# Design review: a minibinder against ChaB

The target was the cation transport regulator ChaB.

Target sequence: MPYHSLAELPDSVKDNLPKHAQEIYKEAYNSAWDEYKDPDDRRGDASREETAHRVAWSAVKQKYEKNENDNWVSKD

Starting binder sequence: NERLRRLIRAAFKLKRKAGNKSKELNRYFRAFLRVARRARRTTDEDELSSLIVQLDRIGDYMESTYVMGD

Predicted complex (target, then binder):
């Protein structure tokens, strides 16, 4: 189910990511939710929700990394 | 290897859907192909397992790049 606001994101996302990374997560999740409605488009047997979460985290990791202090910071 | 074949098929399907619109996705696809070629030629099962993990990771980046429109 798509997220309509940052407040609706999972606690693990809201508690660990800066706001801009949360925006990336939300946008990527909703886009993946739409894109992977059909199981045949998914890699393997993951649910629609599991696929959308995996893709959303991947989008965040392209721009952000966890530093030595366990904080998520922009790569650039 | 059936898992390797599935990963390759999925990557090509995604690339066909994306076309040539995204330089970043094209870069990930080229990296994917390099690793896939090595995975097809290796006879070392430990190396193959490691290469399949790399292909999964590159695949995730291809998917996230695609859904974000870049």
């Amino acid at each position: 189910m798509p997220y309509h606001s940052l407040a609706e994101l999972p606690d693990s996302v809201k508690d660990n990511l800066p706001k801009h990374a949360q925006e990336i997560y939300k946008e990527a999740y909703n886009s993946a939710w739409d894109e992977y409605k059909d199981p045949d488009d998914r890699r393997g047997d993951a649910s629609r929700e599991e696929t959308a979460h995996r893709v959303a985290w991947s989008a965040v990791k392209q721009k952000y990394e966890k530093n030595e202090n366990d904080n998520w910071v922009s790569k650039d | 290897n059936e898992r390797l074949r599935r990963l390759i098929r999925a990557a090509f399907k995604l690339k066909r859907k994306a076309g040539n619109k995204s330089k970043e996705l094209n870069r990930y696809f080229r990296a994917f192909l390099r690793v896939a070629r090595r995975a097809r030629r290796t006879t070392d099962e430990d190396e193959l397992s490691s290469l399949i993990v790399q292909l999964d990771r590159i695949g995730d980046y291809m998917e996230s790049t695609y859904v974000m429109g870049d």

All structures and binding effects described here were computed, not measured.

## Step 1: V67L

The predicted effect of V67L on binding, judged against the starting baseline, was a reduction. V67, on binder helix 3, had rested against target S31, A32, E35 and V55, whereas the leucine variant could not be placed reliably. Leucine reaches farther than valine and may have fitted this patch less well, so V67 stayed.

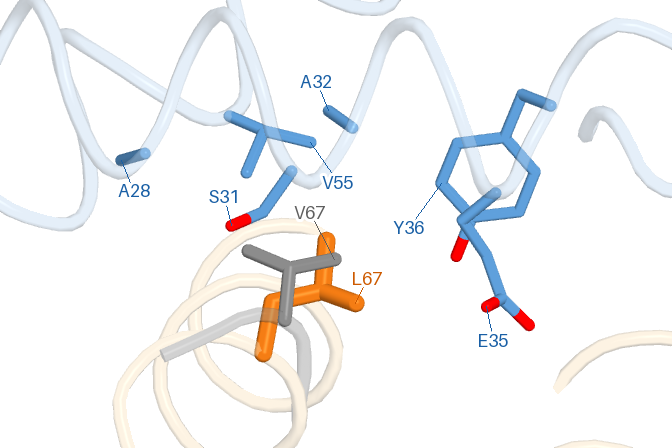
V67L beside target S31, A32, E35 and V55, with the old side chain in gray, the new one in orange and target residues in blue. The close-ups each come from a single predicted structure, whose polar contacts are dashed; only those that persist from model to model count as bonds in the text.

## Step 2: S64T

Bearing the S64T substitution, the binder was predicted to bind less strongly. The serine, on helix 3, had hydrogen-bonded to target S58 and Q62 while lying against S58 and A59. Threonine preserved the hydroxyl but gave no dependable pose, suggesting that its extra methyl group crowded a close approach between helices.

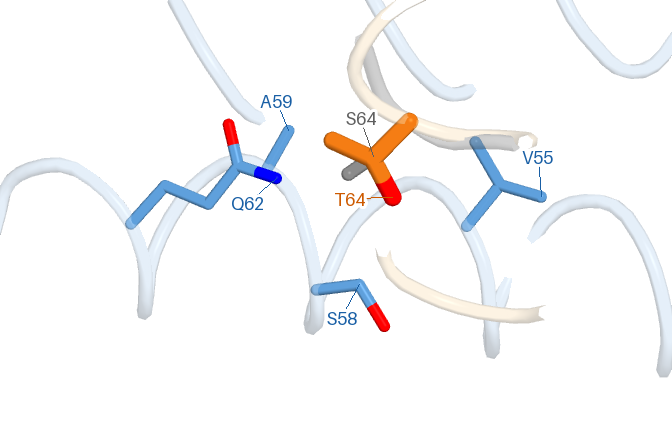
S64T with target V55, S58, A59 and Q62.

## Step 3: K17Y

The binder bearing K17Y fell far below the baseline in predicted binding. K17, on helix 1, had formed a salt bridge with target E35, and the variant's placement was uncertain. Exchanging a flexible, positive side chain for a neutral ring probably removed a useful attraction to that carboxylate.

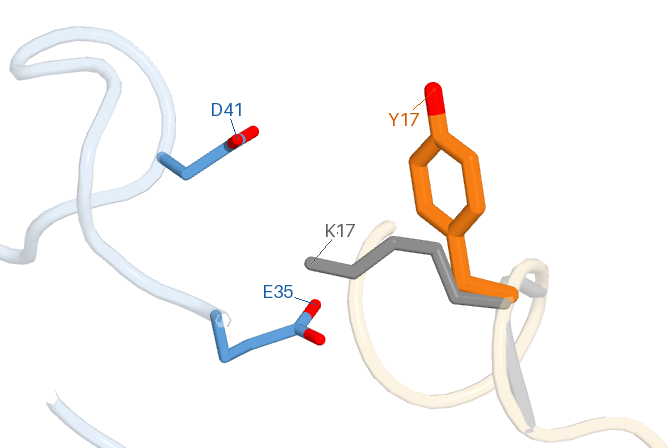
K17Y laid onto the earlier design's pose, with target E35 and D41.

## Step 4: E63W

The computed effect of E63W on binding was a large reduction. E63, on helix 3, had formed salt bridges with target R43 and R54 and leaned against Y36. No trustworthy pose emerged with tryptophan, which is bulky and offers the arginines no countercharge. Either property could have contributed.

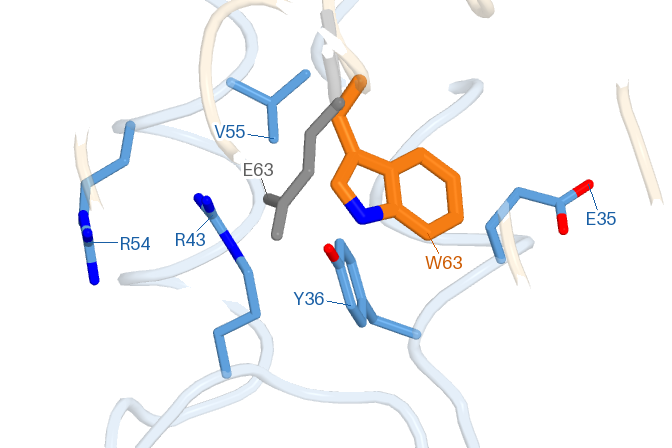
E63W near target Y36, R43 and R54.

## Step 5: M68F

With M68F, the binder was expected to bind much less strongly. M68, near the end of helix 3, had lain across target E27 and A28. The variant had no well-defined binding mode. Although phenylalanine is also hydrophobic, its rigid ring may have been unable to follow the surface as methionine did.

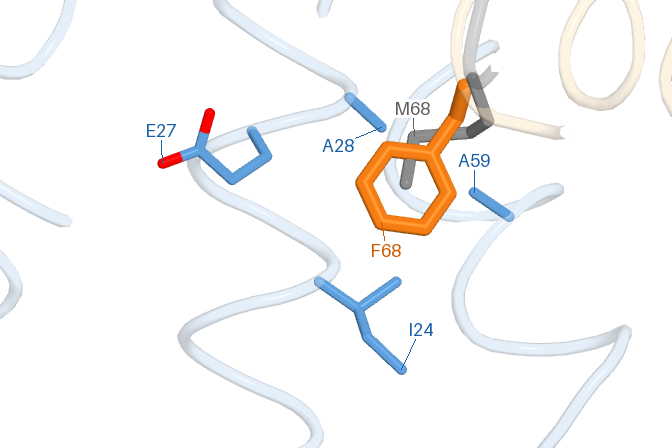
M68F with target I24, E27, A28 and A59.

## Step 6: R6N

The binder bearing R6N outperformed the baseline in predicted binding. Neither arginine nor asparagine at this helix 1 position kept a consistent contact with the target. Elsewhere, binder Y61 gained a backbone hydrogen bond with target S58, though the contacts did not reveal how the substitution helped. R6N was carried forward as the new baseline.

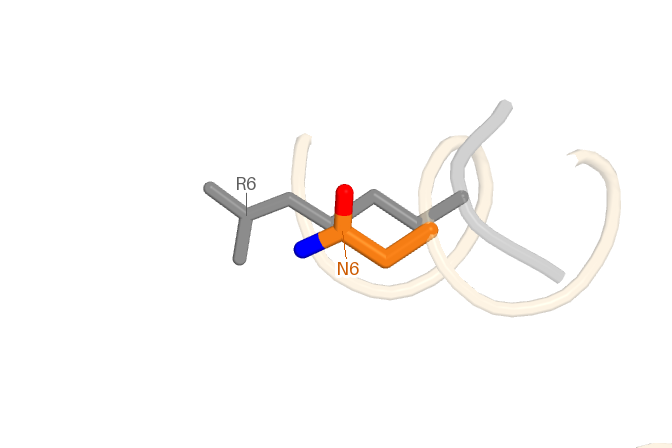
R6N, with no target residue close enough to be drawn.

## Step 7: S64T

Judged against the R6N baseline, the modelled effect of S64T was a large reduction in binding. The serine had still donated or accepted hydrogen bonds at target S58 and Q62, close against A59, and threonine again left the complex poorly defined. A loss in both backgrounds suggested that a hydroxyl was not enough and that the side chain also had to be small.

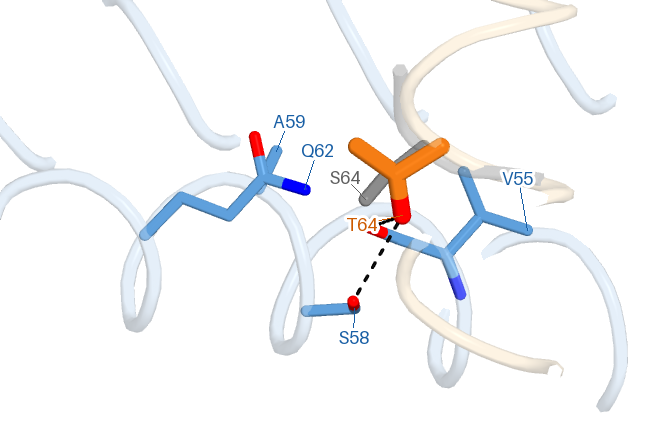
S64T among target V55, S58, A59 and Q62.

## Step 8: V67I

Carrying V67I, the binder was predicted to hold the target less strongly. Isoleucine retained valine's contacts with target S31, A32, E35 and V55 and also reached Y36. The wider contact brought no benefit, perhaps because the added carbon strained a site that valine already filled, as leucine may also have done.

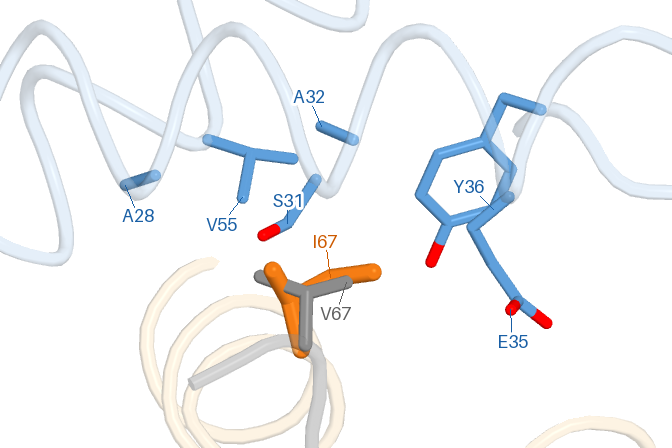
V67I with target S31, A32, E35, Y36 and V55.

## Step 9: Y28M

The binder bearing Y28M underperformed the baseline by a wide margin in the predictions. Y28, on helix 2, had only grazed target Q62, yet the methionine variant could not be positioned with confidence. So slight a contact did not explain the size of the loss.

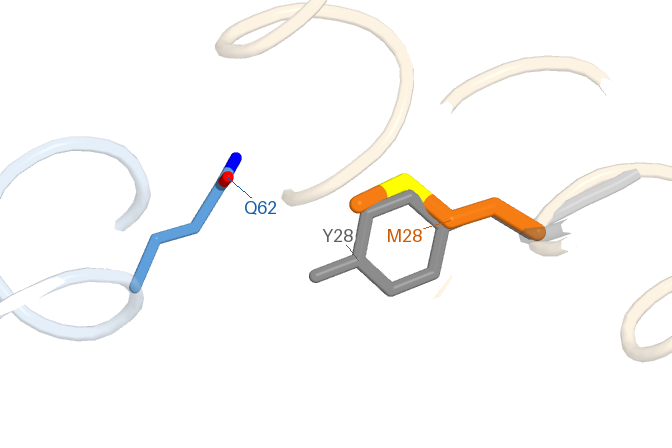
Y28M laid onto the earlier design's pose, with target Q62.

## Step 10: Y28N

The predicted effect of Y28N on binding was roughly neutral. Asparagine made no lasting target contact, giving up tyrosine's light touch on Q62, while binder L7, K13 and M68 gained packing against target R43, D41 and A59, respectively. The ring thus seemed dispensable in this background, and its removal alone could not account for the methionine result. The baseline kept Y28.

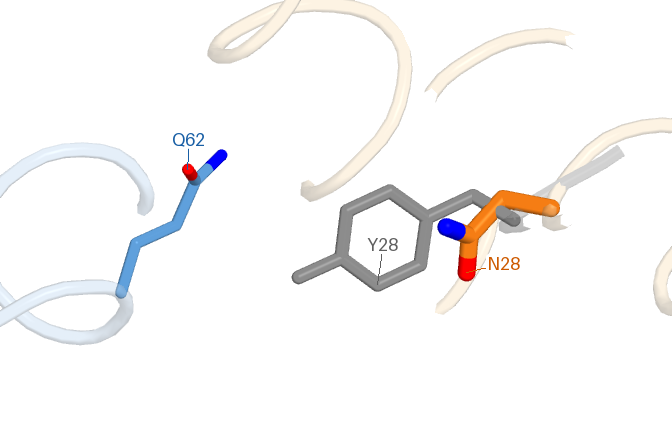
Y28N with target Q62.

## Step 11: Y61W

Bearing Y61W, the binder was computed to bind less strongly. Y61, on helix 3, had packed against target K61 and Q62 and made backbone hydrogen bonds with S58 and Q62. Tryptophan retained only the backbone bond with Q62. The larger ring apparently could not settle where tyrosine had, and may have shifted the helix away from target S58.

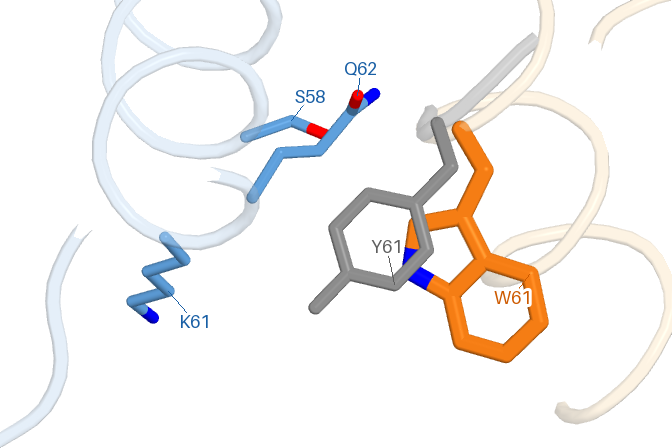
Y61W with target S58, K61 and Q62.

## Step 12: S64F

The binder bearing S64F trailed far behind the baseline in predicted binding, and its pose was unreliable. Phenylalanine had no hydroxyl to replace serine's hydrogen bonds with target S58 and Q62. Its ring probably also collided with the target helix around S58 and A59, where even threonine had seemed too large.

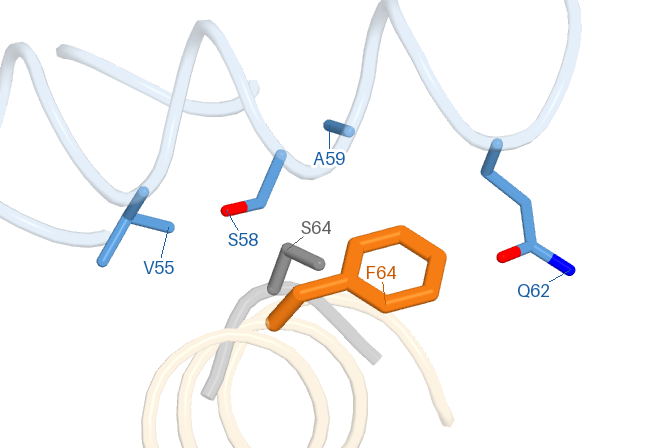
S64F with target V55, S58, A59 and Q62.

## Step 13: E63R

The modelled effect of E63R was a steep reduction in binding. In this baseline, E63 had paired with target R43 and R54 and touched V55. The arginine variant found no convincing pose, plausibly because attraction had become repulsion. Together with E63W, this pointed to a need for negative charge at binder position 63.

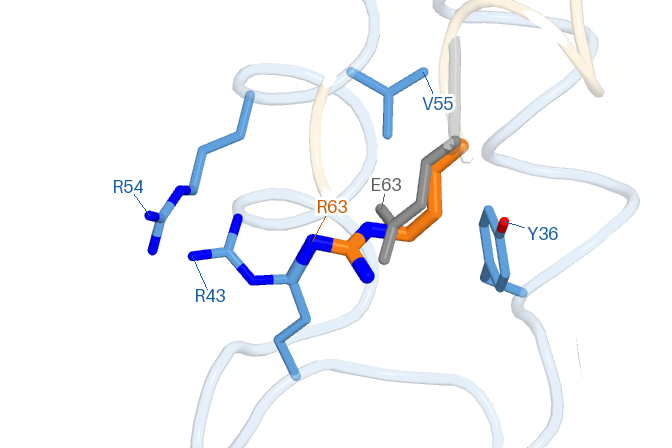
E63R with target Y36, R43, R54 and V55.

## Step 14: E24R

With the E24R substitution, the binder was predicted to bind much more strongly. Position 24, on helix 2, only brushed target Q62 as either glutamate or arginine, but binder Y28, a helical turn away, gained a hydrogen bond to Q62. The charge reversal may have helped orient that tyrosine or improved the local electrostatics, since the arginine's own contact explained little. R6N+E24R became the baseline.

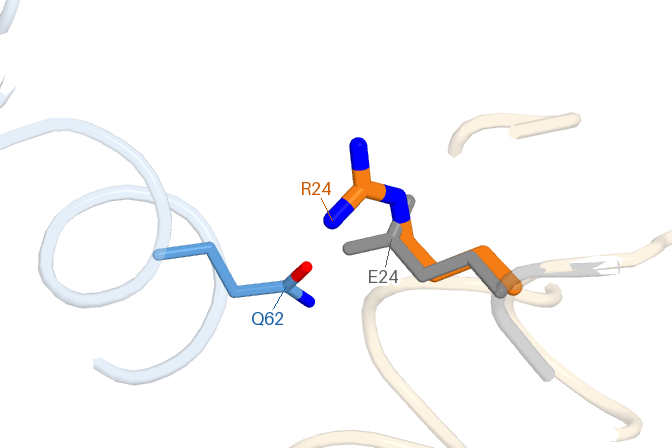
E24R with target Q62.

## Step 15: Y66N

The binder bearing Y66N greatly underperformed the new baseline in the predictions. Y66, on helix 3, had rested against target E35, and the variant's binding mode was left unresolved. Short, polar asparagine probably could not replace the broad surface that the ring had offered the glutamate.

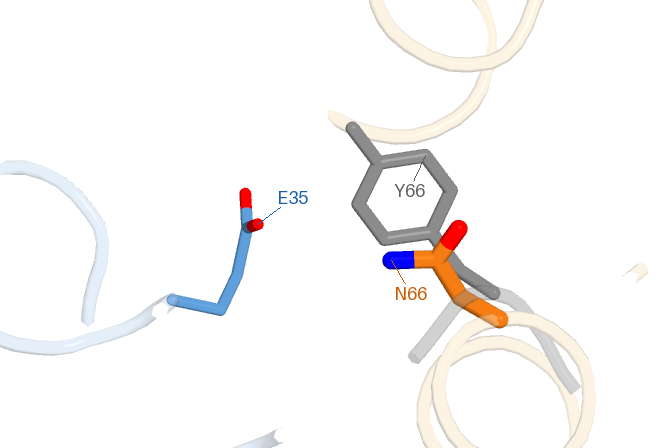
Y66N laid onto the earlier design's pose, with target E35.

## Step 16: V67L

Judged against R6N+E24R, the computed effect of V67L was a large reduction in binding. Valine had contacted target S31 and E35 here. Leucine added A32, and binder D56 gained a salt bridge with target R54. However, binder Y28 lost its hydrogen bond and packing with target Q62, and binder D60 lost its backbone hydrogen bond with target S58. Making room for leucine may have tilted the binder away from those residues.

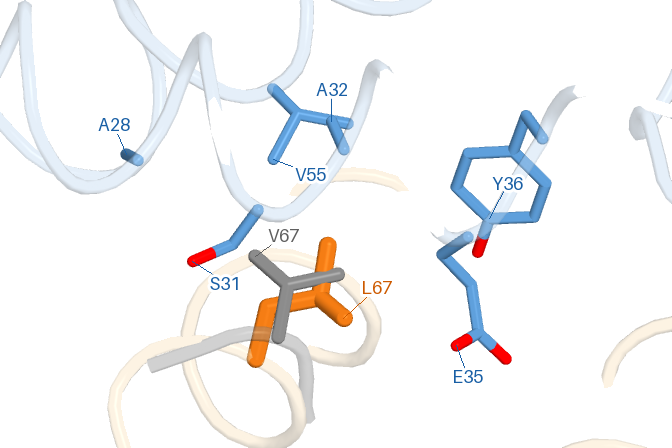
V67L with target S31, A32, E35 and V55.

## The final design

The best design was R6N+E24R, with far better predicted binding than the start and a confidently modelled interface.

Final binder sequence: NERLRNLIRAAFKLKRKAGNKSKRLNRYFRAFLRVARRARRTTDEDELSSLIVQLDRIGDYMESTYVMGD

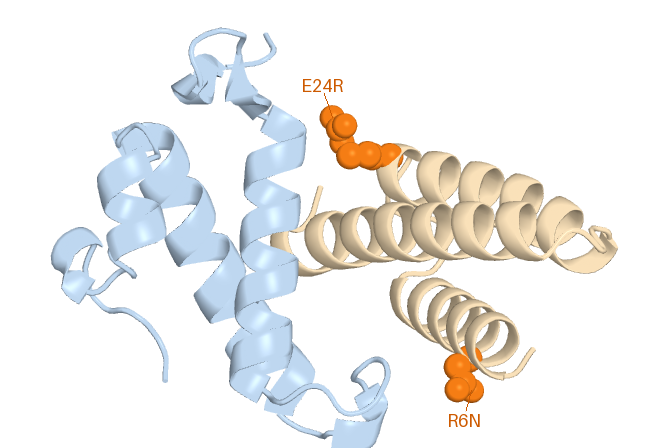
The whole final complex, with the target in pale blue, the binder in pale orange and the side chains changed by R6N+E24R as orange spheres.

## What the predictions favored against ChaB

Binder helix 3 carried most of the interface. The predictions favored acidic side chains facing the target's arginines, with D60 and E63 pairing with both R43 and R54, and D56 with R43. Helix 1 supplied the opposite charge, with K13 meeting target D41 and K17 meeting E35. Of these binder positions, only E63 and K17 were varied, and replacing either was very costly.

Around target S58 and Q62, the preferred binder residues were a small serine at 64 and tyrosine at 61, supported by hydrogen bonds from T65 and Y28 to Q62. Along the target helix spanning E27 to E35, the predictions favored the ring of binder Y66, compact V67 and flexible M68.

The substitutions to avoid were those that added bulk at binder positions 61, 64, 67 or 68, removed the ring at 66, broke the charge pairs at 17 or 63, or put methionine at 28. Predicted gains came from asparagine at 6 and arginine at 24, which had little or no direct target contact and left the side chains of helix 3 unchanged.